Minibinder design against Tetrahymena thermophila NAD(P)(+)--arginine ADP-ribosyltransferase

Target sequence: LILNLRGGAFVSNTQITMADKQKKFINEIQEGDLVRSYSITDETFQQNAVTSIVKHEADQLCQINFGKQHVVCTVNHRFYDPESKLWKSVCPHPGSGISFLKKYDYLLSEEGEKLQITEIKTFTTKQPVFIYHIQVENNHNFFANGVLAHAMQVSI

Starting binder: QLNDSNKEEINIPPLRFKLGDVTFDIKLEDGKHKGTIKIPDGTIEFDEARILLVNPDTLQIVFFLSKEDEKVLLEALQ

A model of the two together, with the target as the first chain:
Amino acid sequence: LILNLRGGAFVSNTQITMADKQKKFINEIQEGDLVRSYSITDETFQQNAVTSIVKHEADQLCQINFGKQHVVCTVNHRFYDPESKLWKSVCPHPGSGISFLKKYDYLLSEEGEKLQITEIKTFTTKQPVFIYHIQVENNHNFFANGVLAHAMQVSI
Amino acid sequence: QLNDSNKEEINIPPLRFKLGDVTFDIKLEDGKHKGTIKIPDGTIEFDEARILLVNPDTLQIVFFLSKEDEKVLLEALQ
Repeated sequence: LILNLRGGAFVSNTQITMADKQKKFINEIQEGDLVRSYSITDETFQQNAVTSIVKHEADQLCQINFGKQHVVCTVNHRFYDPESKLWKSVCPHPGSGISFLKKYDYLLSEEGEKLQITEIKTFTTKQPVFIYHIQVENNHNFFANGVLAHAMQVSI
Repeated sequence: QLNDSNKEEINIPPLRFKLGDVTFDIKLEDGKHKGTIKIPDGTIEFDEARILLVNPDTLQIVFFLSKEDEKVLLEALQ
């Protein structure tokens, strides 16, 4: 039997918005933690539990700037663009149904604002760094450094 | 063959995740990924799995189960 765990990952100091609006580093997230999430179908904010955390390493990353803020993740990480209403990544896997994320696209903030991407840069680290996936029940999403990101998916 | 040139076998810290009502619990012990698969009707134990980094977006987990355990698991995943 083969399972696939899909979804990009974030560097260890990525801040996750908790259900109470406080921030927690992704490397400190625990199973059962309640995070702020978003129902795309209802267009409402909700709270959902973290059901899994997966840690591994990568050396190929991207930085996505939105004004004076940024997030650092794997190149395939999926973000919601509220303008187009599409899930996008810097380097979408062919056949995934995920569109390209480009400079000047929008991200969805934890307060419901559209934040415009001002710069995207990819880079290779000198040494592999720890990266983290989280699985979130129900909506399968969370806010990373203030923007909506797709949580890990499991499939056959 | 599991050693496809596009895949890298990796070791990871203990992980637990769900697919439907099934919970997978995996840890590295004695050089092997071992653990349990909890289904509504019971628990399947396994003594070997391999974790493959297919691309930055995808980890594959290959379970080595008996034919009976695989049948029970696939039925639970429907």

All structures and outcomes described here were computed, and none was measured in an experiment.

Round 1. The starting binder received R16Q/F17T/V62I. R16 had formed a salt bridge with target E31 and a backbone hydrogen bond to target S52, F17 had rested on target L3, L5 and V154, and V62 on target I2. The combination was predicted to be severely damaging, and the starting design remained the current lead. The variant could not be placed reliably on the target, so its contacts were unknown. Losing a charge pair and a large hydrophobic side chain together may have unseated the binder's first strand.

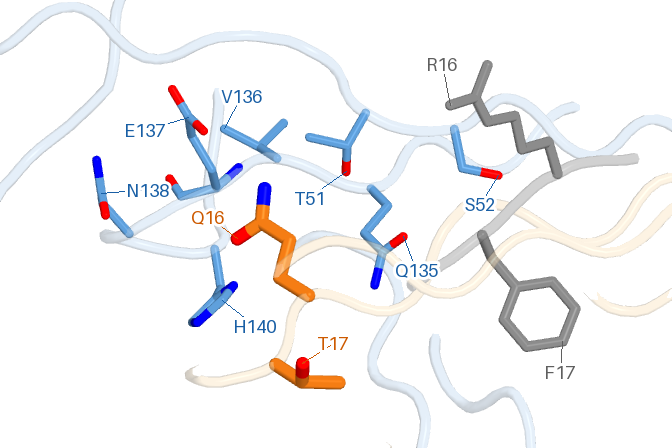
R16Q and F17T laid onto the earlier pose, with old side chains in gray, new ones in orange, and target residues including T51, S52 and Q135 in blue. Here and below, any dashes link polar atoms that lie close in one sampled model; a bond that most other predictions lack is treated as absent in the text.

Round 2. N55D/P56D altered two binder residues with only faint contacts, N55 near target N76 and H93, and P56 near target G7, T74 and N76. The pair was predicted to be tolerated, without gain, and was not kept. Both aspartates made backbone hydrogen bonds to target N76, and D55 also lay against target H93 and hydrogen-bonded to it. These bonds may only have repaid the cost of displacing water.

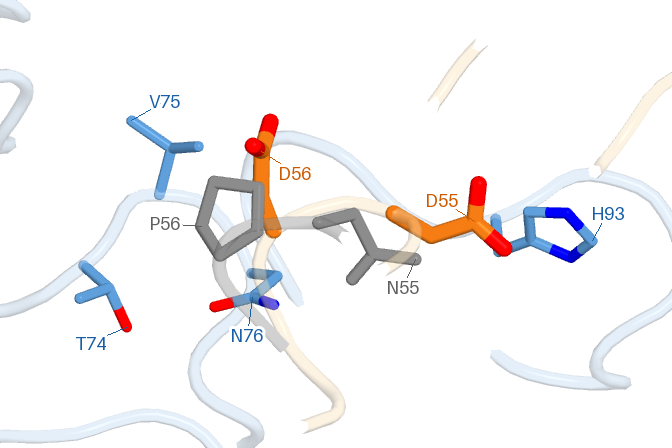
N55D and P56D beside target T74, V75, N76 and H93.

Round 3. In I12L/L53K, both original binder residues had grazed target H56, and I12 also target K55. The variant came out ahead in the prediction and became the current lead. L12 settled against target H56, while K53 hydrogen-bonded to the backbone of target E57. Leucine's different branching and lysine's long reach to a carbonyl could each have firmed up a marginal contact, but their contributions were not separated.

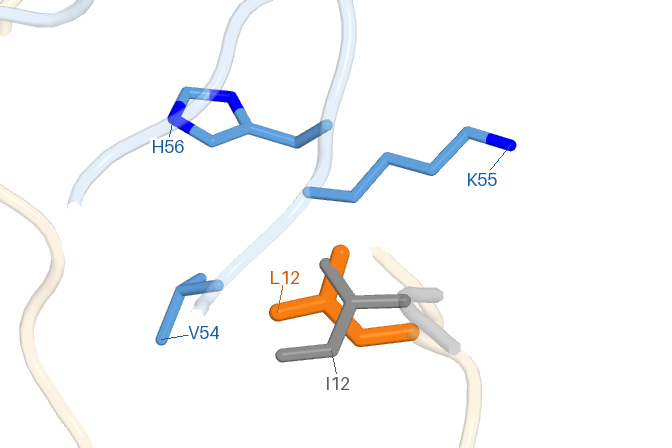
I12L with target V54, K55 and H56.

Round 4. Next came L19T/N55D. Binder L19 had leaned on target V154 and S155, and N55 had brushed target N76 and H93. By the model, binding was about as likely as before, so the current lead stood. T19 still reached target V154, D55 met target H93, and binder L15 gained contact with target V54. Threonine's methyl group may have supplied enough nonpolar surface at this spot.

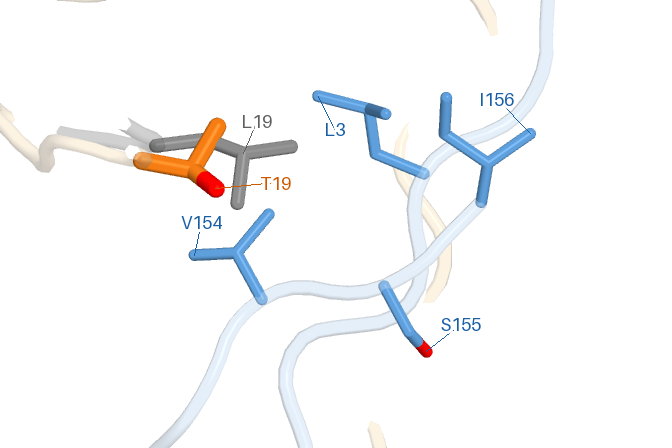
L19T near target L3, V154, S155 and I156.

Round 5. F17Y/K53L/D57E changed the binder's ring on target L3, L5 and V154, its lysine bonded to target E57, and an aspartate that had paired backbones with target G7 and hydrogen-bonded to target N76. This design fell far behind in the prediction and was dropped. Y17 retained only target L5, L53 lost the lysine's bond, and binder E57 kept the backbone pairing but not the bond to target N76. A hydroxyl in a hydrophobic patch and the missing polar contacts were all plausible causes.

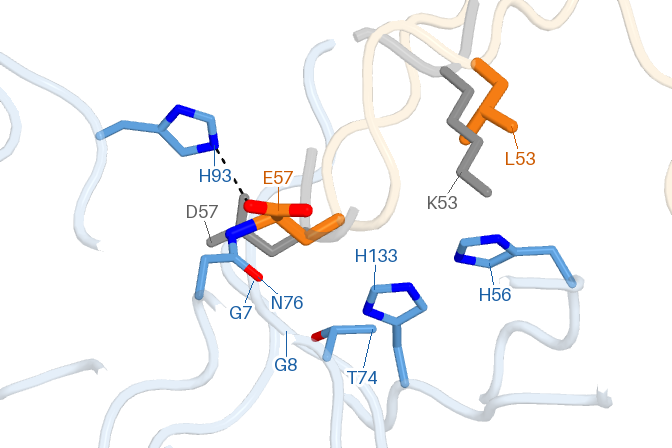
D57E and K53L among target G7, G8, H56, T74 and N76.

Round 6. Before I61M/E70L, binder I61 had paired backbones with target L3 and touched target L5, while E70 had hydrogen-bonded to the backbone of target L1. The changes were predicted to be damaging and were discarded. M61 preserved the isoleucine's contacts, and L70 traded the hydrogen bond for nonpolar contact with target L1. Binder F17, however, lost target L5, suggesting that the longer methionine may have crowded the shared hydrophobic patch.

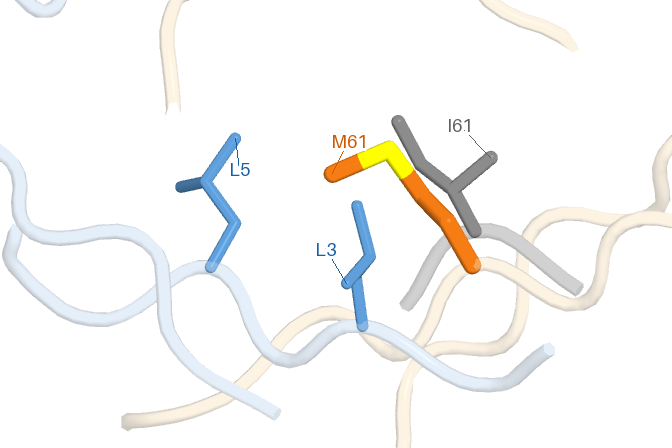
I61M next to target L3 and L5.

Round 7. D4Y/E8K/P56F fell in the binder's loops. D4 and E8 had made no lasting contact, and P56 had only skimmed target T74, V75 and N76. The result was more likely to bind, by the model, and became the current lead. F56 nestled against target Q60, V75, N76 and C91. Y4 lay along target P92, H93 and P94, hydrogen-bonding to the histidine's backbone, while K8 found no partner. The two rings probably helped by covering surface that the smaller residues had left open, although neither was tested alone.

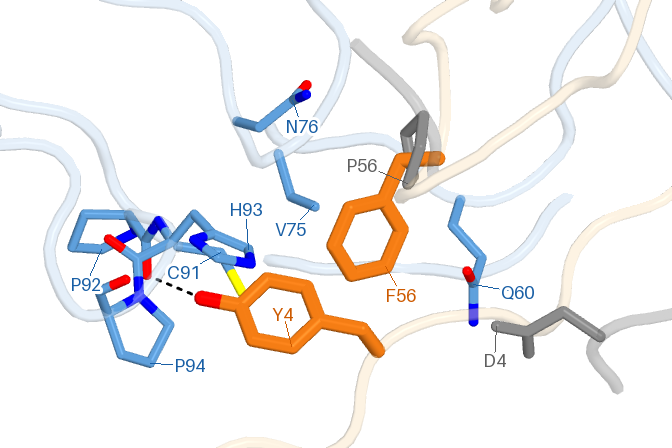
P56F and D4Y with target Q60, V75, N76 and C91 through P94.

Round 8. V22T/K38T/I61V combined two binder positions lacking stable target contacts with I61, whose backbone had paired with target L3 and whose side chain had met target L5. The prediction came out level, and the changes were not carried forward. V61 held the pairing but fell short of target L5, while binder K53 gained contact with target H56. Isoleucine's extra carbon appeared dispensable.

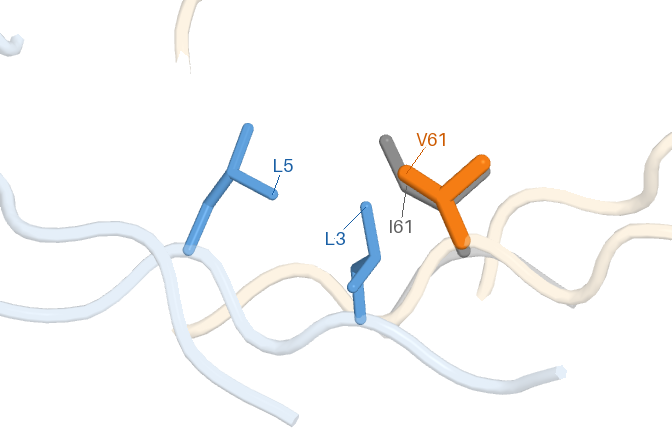
I61V alongside target L3 and L5.

Round 9. The changes were F24L/K53E/D57A. Binder F24 had rested on target L3, K53 had bonded to the backbone of target E57, and D57 had made hydrogen bonds with target G8, A9, H56, T74, N76 and H133. By the model, the variant was much less likely to bind, and it was set aside. L24 and E53 scarcely reached the target, and A57 kept only contact with target T74 and a backbone bond to target H133. Stripping that polar network, shrinking the ring and placing an acid near target E57 could each have contributed.

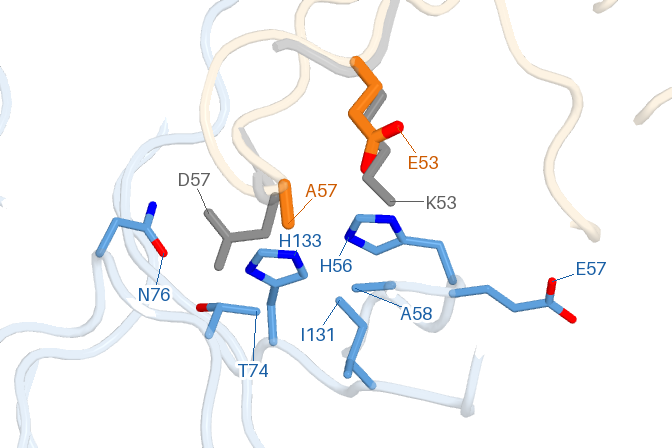
D57A and K53E near target H56, E57, T74, N76 and H133.

Round 10. P14S/I61V joined a change at binder P14, which had no persistent target contact, to another shortening of I61, the neighbor of target L3 and L5. The pair was predicted to be advantageous and gave the new current lead. S14 stayed out of the interface, and V61 again kept only its backbone pairing. Elsewhere, binder L15 reached target L5, and binder F56 and T58 gained hydrogen bonds to target N76. Since I61V had brought no gain in round 8, removing proline may have let the first strand settle, though the different accompanying changes left this uncertain.

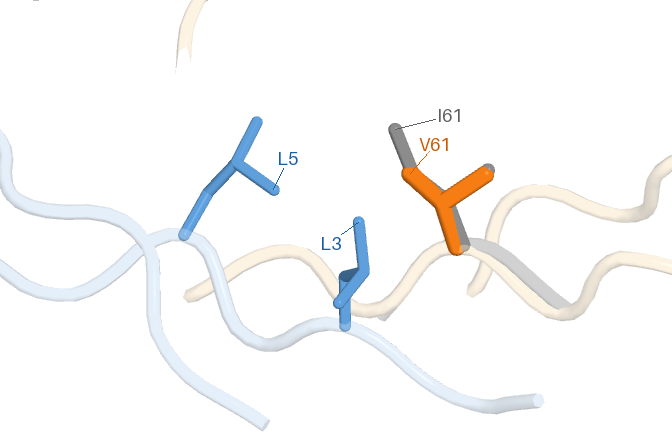
I61V facing target L3 and L5.

Round 11. S14E/F56N replaced the binder's noncontacting serine and the ring that had covered target V75, N76 and C91. It came out behind in the prediction and was not retained. E14 made no lasting contact, N56 touched only target T74, and binder T58 lost its bond to target N76. A small amide probably could not replace the ring's broad surface, although an indirect effect of E14 remained possible.

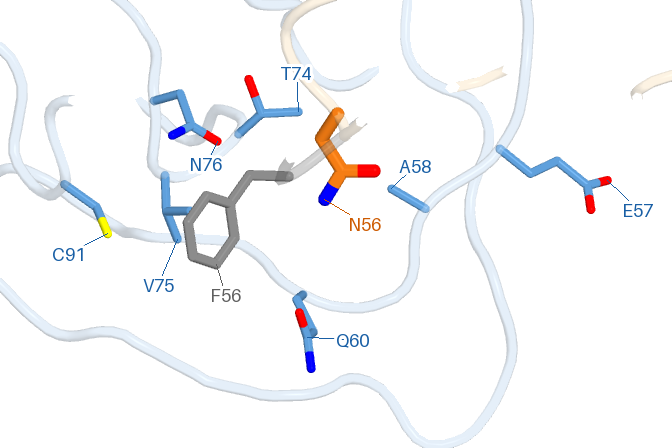
F56N amid target Q60, T74, V75, N76 and C91.

Round 12. L12Y/R16K/L19V involved binder L12 on target H56, R16 on target E31 and S52, and L19 on target V154. The model rated this variant less likely to bind, leaving the current lead in place. Y12 shifted to target K55 and bonded to its backbone, while K16 and V19 preserved their predecessors' contacts, including the salt bridge. Binder F56 and T58 lost their bonds to target N76, and binder L59 left target L5. The bulkier tyrosine or shorter lysine may have nudged the binder out of position.

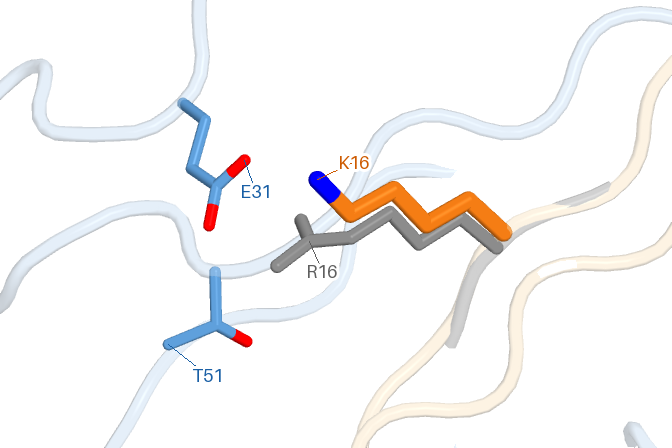
R16K with target E31 and T51.

Round 13. Q1E/K53R/F63V followed. Binder Q1 had lacked a regular partner, K53 had bonded to the backbone of target E57, and F63 had paired backbones with target L1 while its ring lay on target L3. The set was predicted to be tolerated but no better, and was not adopted. E1 made a backbone hydrogen bond to target H93, R53 reproduced the lysine's bond, and V63 kept the pairing without reaching target L3. Arginine seemed an adequate donor at position 53, and the ring at 63 seemed optional.

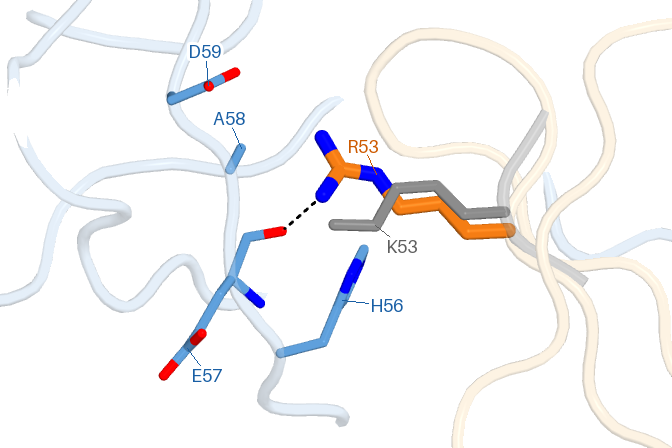
K53R beside target H56, E57, A58 and D59.

Round 14. F63V/E70R again removed the binder's ring from target L3 and also reversed the charge of E70, by now only lightly touching target L1. The design came out neither ahead nor behind in the prediction, and the current lead was unchanged. V63 stayed paired with target L1, R70 had no stable contact, and binder L2 picked up target V75 and C91. Position 63 again appeared to work mainly through its backbone.

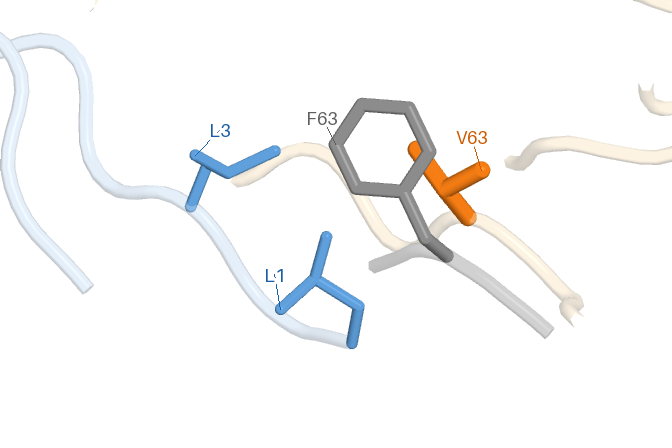
F63V near target L1 and L3.

Round 15. In F17Y/L19I/L74F, binder F17 had sat on target L3, L5 and V154, L19 on target V154, and L74 at the fringe of target L1 and I156. The changes were predicted to be strongly damaging and were rejected. Y17 kept the ring's partners, I19 added target L3, and F74 met target I156, while binder L59 lost target L5. These contacts did not explain so large a drop. F17Y was shared with round 5, hinting at a cost for burying its hydroxyl.

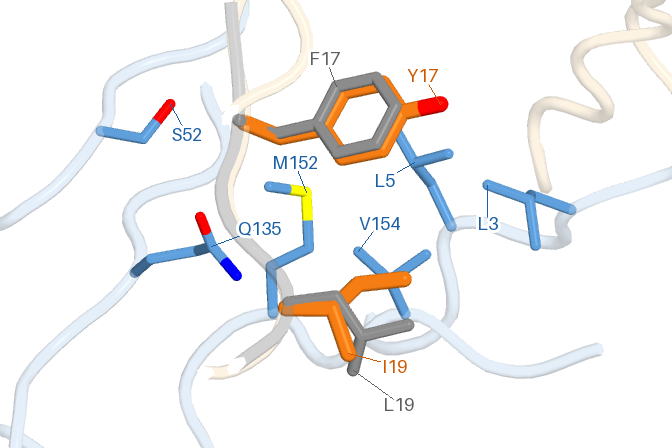
F17Y and L19I among target L3, L5, M152 and V154.

Round 16. L19I/F56A/L59V altered binder L19 on target V154, F56 on target V75, N76 and C91, and L59, which had paired backbones with target L5 and pressed against target L5 and H56. The variant landed far behind in the prediction and was abandoned. I19 again added target L3, but A56 lost steady contact with the target and V59 kept only its backbone pairing. Shortening two nearby hydrophobic side chains probably left the interface underfilled, though a cost from I19 could not be excluded.

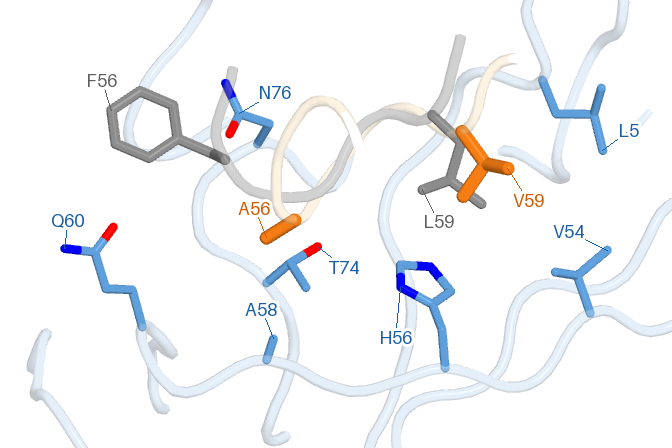
F56A and L59V with target L5, H56, Q60, T74 and N76.

Round 17. R16Y/F24V/K53R replaced the binder's arginine paired with target E31, its ring on target L3, and its lysine bonded to target E57. By the model, binding became far less likely, and the current lead was kept. Y16 lay against target E31 without a salt bridge, V24 hardly reached target L3, and R53 maintained the lysine's bond. Because K53R had been tolerated in round 13, the lost charge pair and the smaller residue at 24 were the likelier causes.

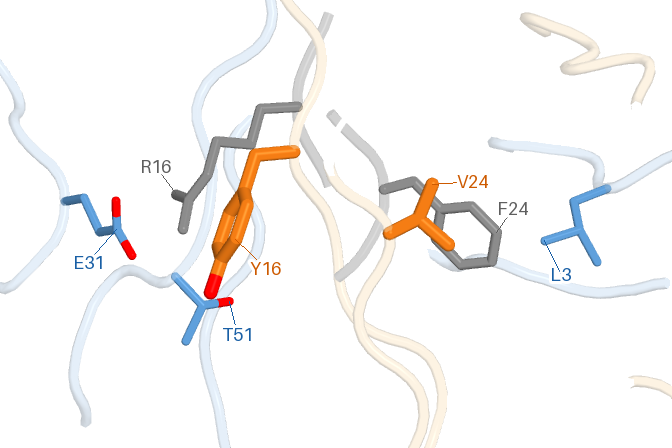
R16Y and F24V beside target L3, E31 and T51.

The best design overall came from round 10. It carried D4Y/E8K/I12L/P14S/L53K/P56F/I61V, had a confidently modelled interface, and came out far ahead of the start in the prediction.

Final binder: QLNYSNKKEINLPSLRFKLGDVTFDIKLEDGKHKGTIKIPDGTIEFDEARILKVNFDTLQVVFFLSKEDEKVLLEALQ

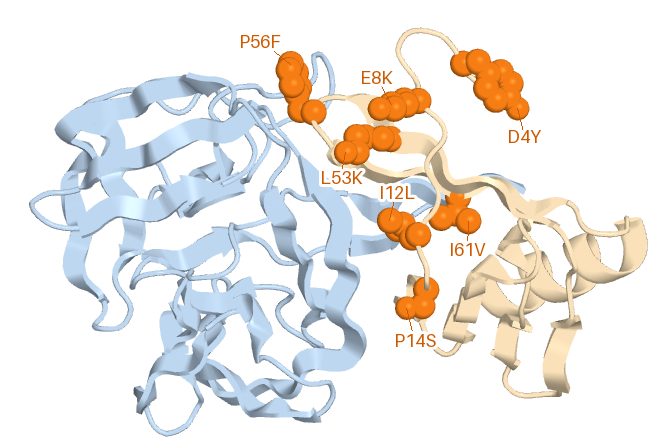
The whole final complex, with the target in pale blue, the binder in pale orange, and side chains that differ from the start as orange spheres.

The predictions favored a binder that paired the backbone of positions 59, 61 and 63 with target L5, L3 and L1, and covered the adjoining hydrophobic surface with binder L15, F17, F24 and L59. Valine sufficed at 61 and 63. Around target V75, N76 and C91, they favored a large aromatic residue at binder position 56. Near target H56 and E57, they preferred leucine at 12 and a long, positively charged hydrogen-bond donor at 53. Binder R16, opposite target E31, and binder D57, beside target T74, were best retained. Binder Y4, K8 and S14 arrived with predicted gains but were not among the final model's firm contacts.

The predictions disfavored designs with a hydroxyl-bearing residue at binder position 17, smaller side chains at 24, 56 or 59, methionine at 61, or replacements for R16 or D57. Extra peripheral contacts did not rescue those designs. Because every round combined changes, these preferences for individual positions remained inferences.